# Tuning a helical minibinder against a hemerythrin-like protein

The binder covers a mostly helical surface where aromatic and aliphatic side chains lie among charged ones. That surface belongs to a hemerythrin-like domain-containing protein from unclassified Comamonadaceae.

Target sequence: MSFQWMDDYASGNAVLDTAKKSLFELSEKLEATDDWIALRHVILALYKEMKALFEIEEAWMREAKYAARDVHCQQHADFLERLADRSTDVGKGHMNKKAILKVMTEWAQNHVPGEDAALTRVVQPQS

Starting binder, 75 residues: SSSRRDRREIRFLARMLRLLIRDLVDEIRRAARRKDDDGEDDEDFRSRAAELLEFIAEILAEIIEVIRKEARDAQ

A model of the two together, with the target as the first chain:
């Protein structure tokens, strides 16, 4: 379980890379946060930053006319919905931090080196 | 679309708001059931209630901002 940014995740798009690094850092903060009110603040920030990141990436895919754009955008929508569902799942009034971390881990460990890397190999940074 | 994503964000924020309000009500109920004043318990209640109210206000401000954005975009 690691949210360490690796240099080979860089797309060359500075705005996109900065947004991804920030989300990696915030995911680390999620893992380190135990106070439940503080955890709620981190979760709100995660949702907002993930939404903003996906908007940037989707605009980049649209400009490049990326062939797999629709599938990639659907994955983005699924991540946001899962984050919302896991973070508002109440149980006995306790958030399931492990389930929330799992959403972020799948994004960081599967989506970023997989689908995002595939996008980078096809699309050059826009000037 | 931008509108669909904004509606999803409002739904998420509304879910969080509902949970925070429920937590606040639970804190109020616990305070109301306690026997005569144990000073530490009253301070804990006031501190947690203040934190919850401040976060509720933050969520409301976020919802208002998204709604205002949608109104501008709909022009």
């Amino acid at each position: 379980m690691s949210f360490q940014w690796m240099d080979d995740y860089a797309s060359g798009n500075a705005v996109l890379d900065t947004a991804k690094k920030s989300l990696f850092e915030l995911s680390e903060k999620l893992e380190a946060t135990d106070d439940w009110i503080a955890l709620r603040h981190v979760i709100l920030a995660l949702y907002k930053e993930m939404k903003a990141l996906f908007e940037i990436e989707e605009a980049w895919m649209r400009e490049a006319k990326y062939a797999a754009r629709d599938v990639h955008c659907q994955q983005h929508a699924d991540f946001l919905e899962r984050l919302a569902d896991r973070s508002t799942d109440v149980g006995k009034g306790h958030m399931n931090k492990k389930a929330i971390l799992k959403v972020m881990t799948e994004w960081a460990q599967n989506h970023v080196p997989g689908e995002d890397a595939a996008l980078t190999r096809v699309v050059q940074p826009q000037s | 679309s931008s509108s669909r994503r904004d509606r999803r964000e409002i739904r998420f924020l509304a879910r969080m708001l509902r949970l925070l309000i429920r937590d606040l009500v639970d804190e109020i109920r616990r305070a109301a059931r306690r026997k005569d004043d144990d000073g530490e318990d009253d301070e804990d209640f006031r501190s947690r209630a203040a934190e919850l109210l401040e976060f509720i206000a933050e969520i409301l401000a976020e919802i208002i901002e998204v709604i205002r954005k949608e109104a501008r975009d709909a022009q």

The binder's first helix runs past target Lys51, Tyr47, Ala84 and Thr88, while its second follows target Trp36, Ile37, His41, Leu44 and Lys48. Residues belong to the binder unless marked as the target's.

All structures and binding effects here are computed rather than measured. Each design is made from, and compared with, the best one so far, called the parent.

## Design 1

Phe12 to Trp, Leu13 to Glu and Glu51 to Gln are predicted to weaken binding greatly. Trp12 keeps target Tyr47 and Ala84 but exchanges target Thr88 for Ile43, Leu44 and a hydrogen bond to Ser87. Glu13 loses a marginal contact with target Leu44, while Gln51 stays on target Ile37. An oversized ring or a charge near hydrophobic surface could be responsible.

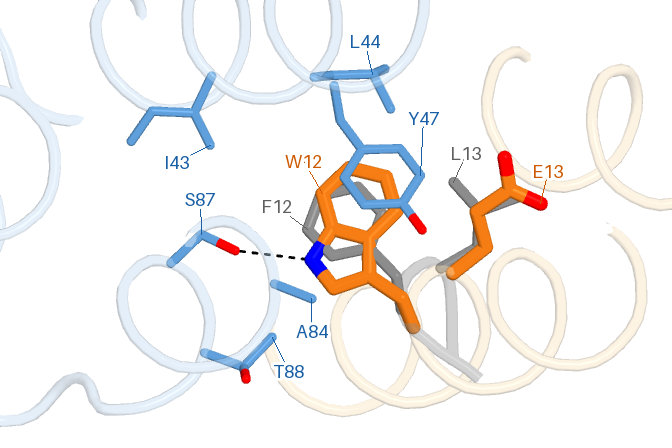
Phe12 to Trp and Leu13 to Glu near target Leu44, Tyr47 and Ala84, with old side chains gray, new ones orange and target residues blue. Each close-up shows one of several predicted models, with close polar atoms joined by dashes; only those that persist from model to model count as bonds in the text.

## Design 2

Phe55 to Tyr leaves predicted binding about the same. The ring stays against target His41 and trades target Arg40 for Ile37, apparently an even exchange. The parent keeps Phe55.

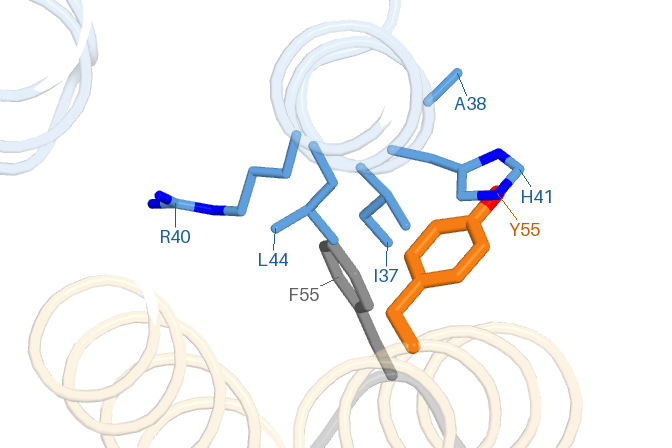
Phe55 to Tyr beside target Ile37, Arg40 and His41.

## Design 3

With Glu9 to Asp, Arg22 to Tyr and Phe55 to Ser, the design is expected to be a weaker binder. Asp9 preserves the salt bridge to target Lys51 and hydrogen-bonds to target Tyr47, while Tyr22 loses a glancing contact with target Val90. Ser55 hydrogen-bonds to target His41 but gives up the ring's packing there and on target Arg40, a plausible cost.

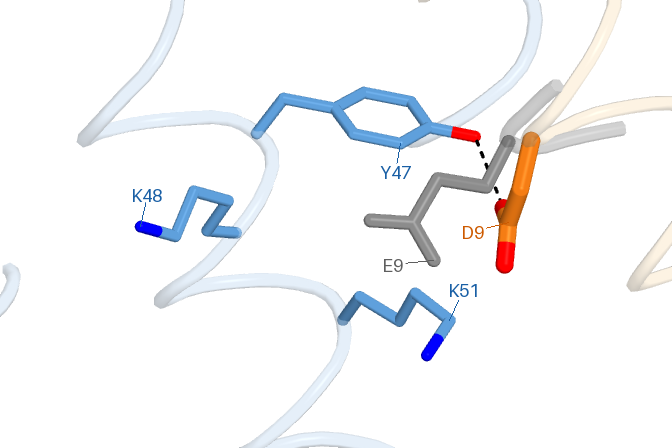
Glu9 to Asp with target Tyr47, Lys48 and Lys51.

## Design 4

Arg4 to Glu is predicted to strengthen binding, and this becomes the parent. Neither side chain holds onto the target, but Arg8 gains a salt bridge to target Glu81. Other shifts look less helpful: Asp6 approaches the like-charged target Glu55, and Arg5 stops resting against it. The benefit may be indirect, perhaps because an acid suits the start of an arginine-rich helix.

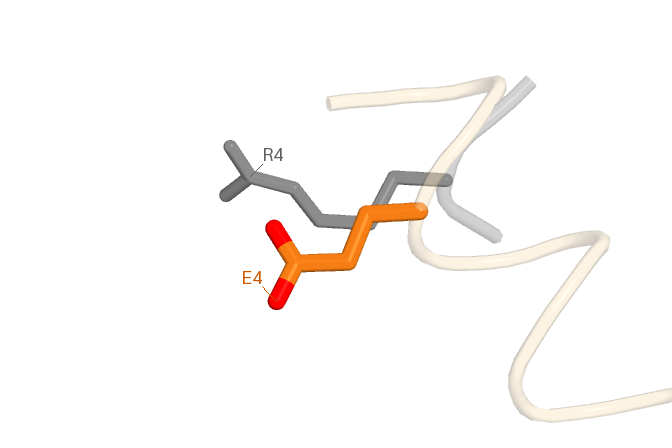
Arg4 to Glu, with no target residue close enough to draw.

## Design 5

Phe55 to Trp is expected to hurt badly. In this parent, Phe55 lies across target Arg40, His41 and Leu44. The indole gains a hydrogen bond to target His41 but loses the other two, suggesting that it is too bulky to settle there.

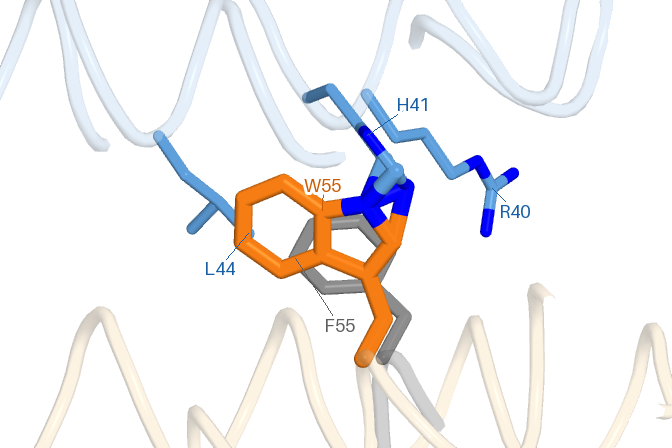
Phe55 to Trp beside target Arg40, His41 and Leu44.

## Design 6

Together, Glu9 to Ala, Met16 to Tyr and Phe55 to Leu are predicted to boost binding, and all are carried forward. Where Met16 touches target Arg40 and Leu44, Tyr16 meets target Arg40, Ile43 and Met95 and hydrogen-bonds to that arginine's backbone. Ala9 stays against target Tyr47 and Lys51 without the salt bridge, and Leu55 covers the same residues as Phe55. Tyrosine's mix of packing and hydrogen bonding is an attractive explanation, though it is not tested alone.

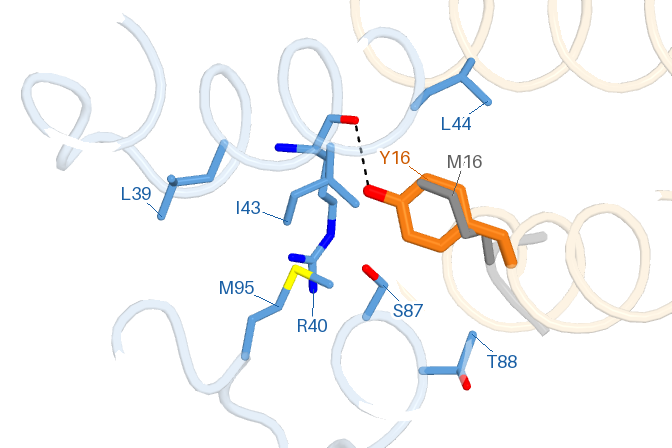
Met16 to Tyr among target Arg40, Ile43, Leu44 and Met95.

## Design 7

Lys35 to Arg makes no appreciable difference to the score and is not kept. It preserves the charge at a loop position with no lasting target contact.

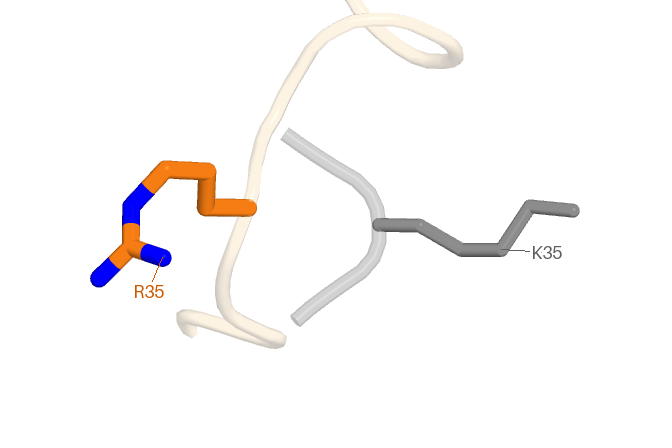
Lys35 to Arg, with the old binder laid onto the new pose and no target residue in range.

## Design 8

Changing Arg5 to Ser is predicted to be roughly neutral. Arg5 lies against target Lys51 and Leu80 and forms salt bridges with target Glu55 and Glu58, whereas serine only grazes the patch. Those bridges may be worth little because water competes for the charges. Arg5 stays.

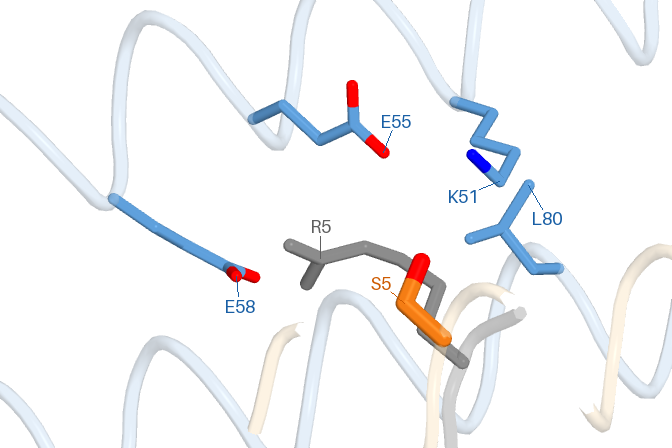
Arg5 to Ser near target Lys51, Glu55, Glu58 and Leu80.

## Design 9

The combination of Ala9 to Ile, Tyr16 to Thr and Leu20 to Met is far inferior by the score. Thr16 loses the backbone hydrogen bond to target Arg40 and the packing against target Ile43 and Met95. Ile9 keeps target Tyr47 but not Lys51, and Met20 stays on target Arg40. Losing tyrosine's reach is a likely cause, although added bulk at position 9 could contribute.

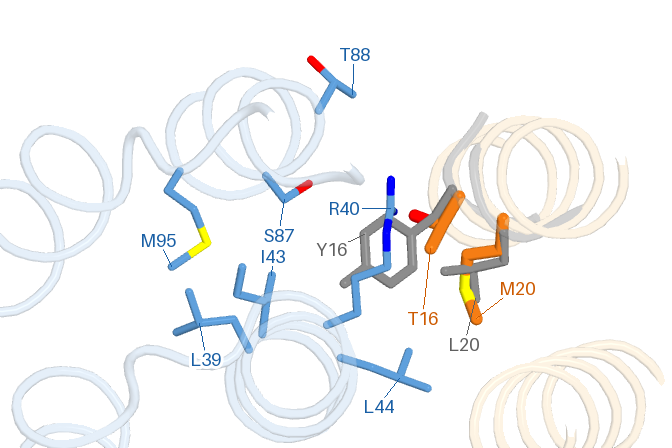
Tyr16 to Thr and Leu20 to Met near target Arg40, Ile43 and Met95.

## Design 10

Leu13 to Phe, Glu62 to Asp and Asp73 to Leu give what is expected to be a stronger binder, which becomes the parent. Leu13 only brushes target Leu44, but Phe13 rests against target Leu44, Tyr47 and Lys48. Asp62 retains the salt bridge to target Lys48, and position 73 stays off the interface. The ring probably fills underused space, though the three effects cannot be separated.

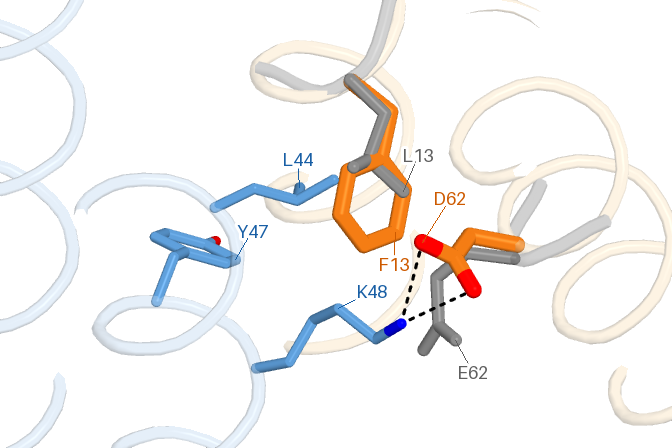
Leu13 to Phe and Glu62 to Asp with target Leu44, Tyr47 and Lys48.

## Design 11

Asp26 to Asn, Asp37 to Ala and Asp38 to Ser are expected neither to help nor to hurt. Three negative charges disappear from the first helix and the loop, all at positions without steady target contacts. The parent stands.

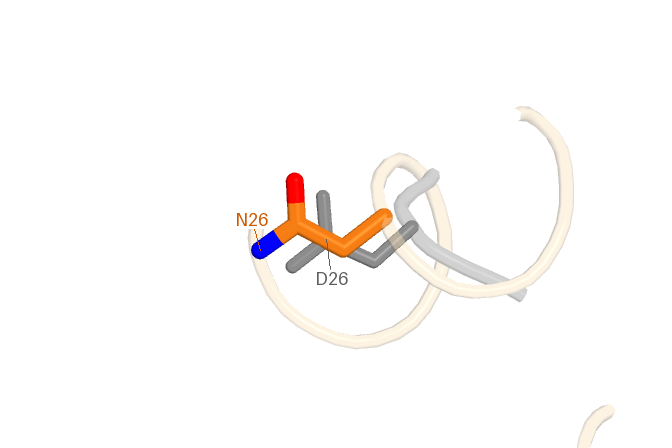
Asp26 to Asn, with no target residue nearby.

## Design 12

Phe12 to Ile, Leu19 to Phe and Asp62 to Asn are predicted to diminish binding sharply. Ile12 no longer reaches target Thr88, Phe19 loses target Val90, and neutral Asn62 touches target Lys48 without a salt bridge. Tyr16 also moves its hydrogen bond from the backbone of target Arg40 to target Ser87. Any of these changes could matter.

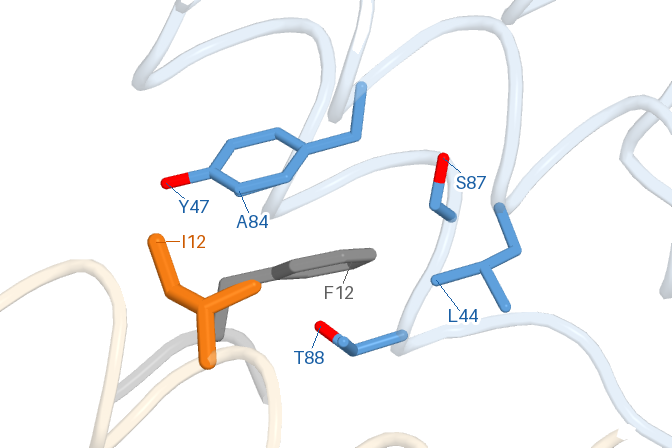
Phe12 to Ile among target Tyr47, Ala84 and Thr88.

## Design 13

After Arg34 to Ala, Leu53 to Thr and Ile59 to Val, the score is about level, and the parent stays. Only position 59 contacts the target, and the smaller valine still reaches target Leu44, which seems sufficient.

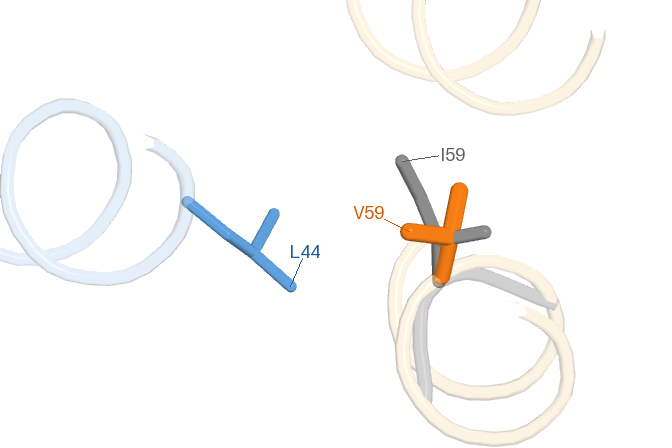
Ile59 to Val beside target Leu44.

## Design 14

Arg5 to Asn, Arg11 to Lys and Leu19 to Glu leave predicted binding essentially unchanged and are not adopted. Asn5 drops the salt bridges, as serine does, and Lys11 loses a faint contact with target Glu81. Glu19 keeps target Thr88 and gives up target Val90, but forms a salt bridge with target Arg40 that may compensate.

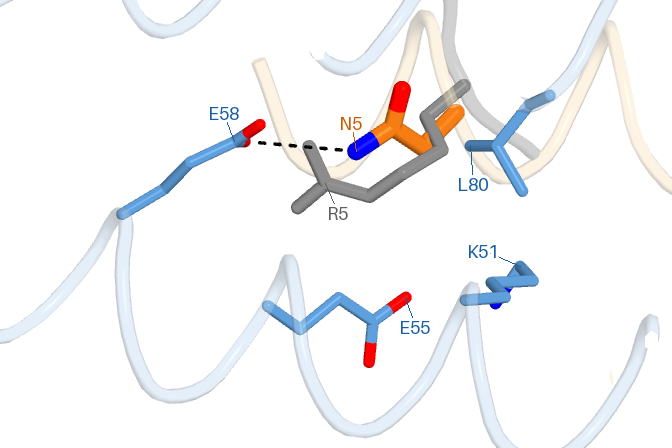
Arg5 to Asn near target Lys51, Glu55, Glu58 and Leu80.

## Design 15

A design carrying Phe12 to Val, Leu19 to Arg and Glu58 to Phe is expected to be a much weaker binder. Val12 loses target Thr88. Arg19 hydrogen-bonds to the backbone of target Asp89 but brings positive charge close to target Arg40. Phe58 abandons both target Leu44 and the salt bridge to target Lys48. Poorer packing and poorer charge pairing may add up.

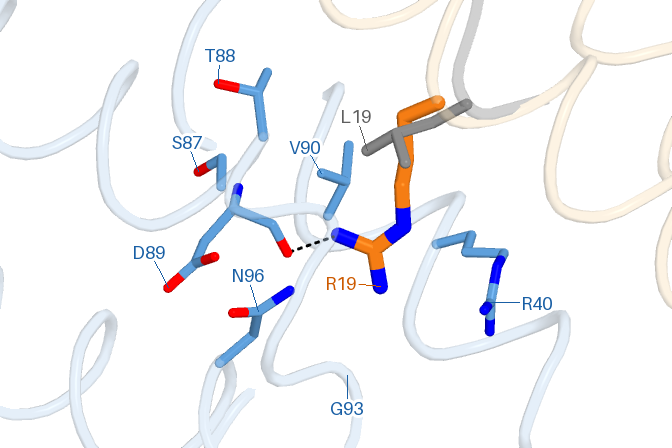
Leu19 to Arg near target Arg40, Asp89 and Val90.

## Design 16

Arg8 to Lys, Glu51 to Asp and Leu55 to Met have little predicted effect, so none is kept. Lys8 touches target Glu81 without the salt bridge, and Asp51 keeps target Ile37 but loses a hydrogen bond to target His41. Met55 covers target Arg40 and His41 as leucine does. Both lost polar links appear dispensable here.

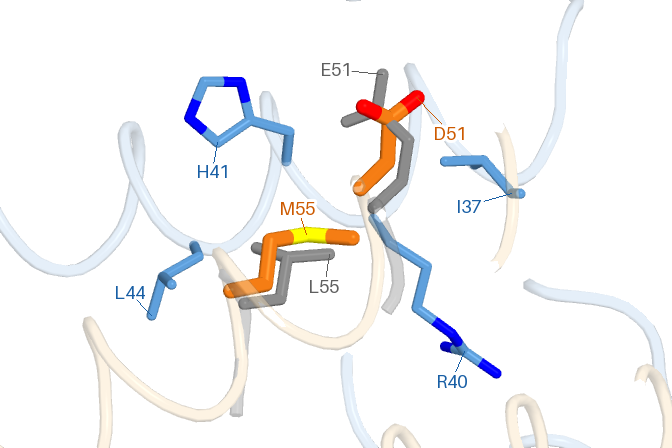
Leu55 to Met and Glu51 to Asp with target Ile37, Arg40 and His41.

## Design 17

Lys35 to Arg, made on the current parent, is about even by the score and is not retained. Neither loop side chain engages the target.

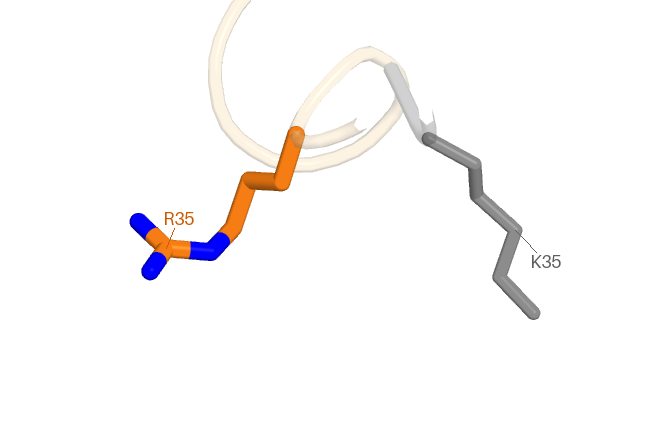
Lys35 to Arg, with no target residue within drawing distance.

## Design 18

Leu53 to Thr alone is predicted to leave binding much as it is, so the parent remains. Position 53 has no stable target contact either way. Leu19 and Arg22 slip off target Val90 at no evident cost.

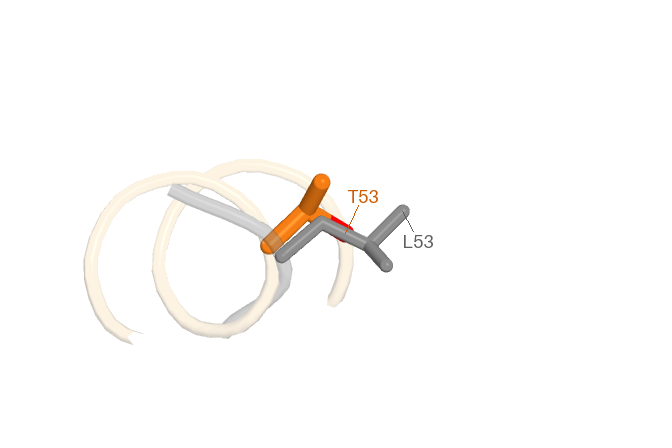
Leu53 to Thr, with no target residue close by.

## What this target wants from a binder

Design 10 is the best overall and is far superior to the start by the score. It carries Arg4 to Glu, Glu9 to Ala, Leu13 to Phe, Met16 to Tyr, Phe55 to Leu, Glu62 to Asp and Asp73 to Leu.

Final sequence: SSSERDRRAIRFFARYLRLLIRDLVDEIRRAARRKDDDGEDDEDFRSRAAELLELIAEILADIIEVIRKEARLAQ

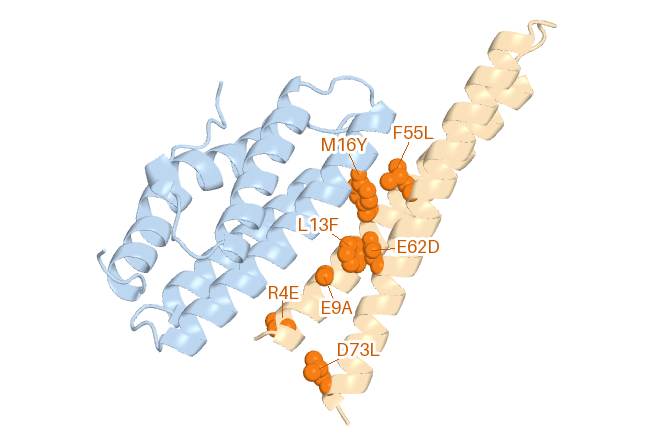
The final complex, with the target pale blue, the binder pale orange and side chains that differ from the start as orange spheres.

The predictions favor an aromatic cluster on the first helix: Phe12 across target Tyr47, Ala84 and Thr88, Phe13 against target Leu44, Tyr47 and Lys48, and Tyr16 reaching the backbone of target Arg40. Every design replacing Phe12 or Tyr16 fares much worse, though always with other mutations present. A small Ala9 fits beside this cluster, and Glu is preferred to Arg at position 4 despite making no direct contact.

On the second helix, they favor a moderately sized hydrophobic residue at position 55, with Leu, Met, Phe and Tyr all accommodated. Acids at positions 58 and 62 complement target Lys48. The salt bridges of Arg5 and the loop positions tested appear to matter little.

The clearest thing to avoid is Trp at position 55. Combined mutations also argue, less firmly, against Ser55, Glu13, resizing Phe12, shortening Tyr16, removing the acids near target Lys48, or placing a positive charge at position 19 beside target Arg40.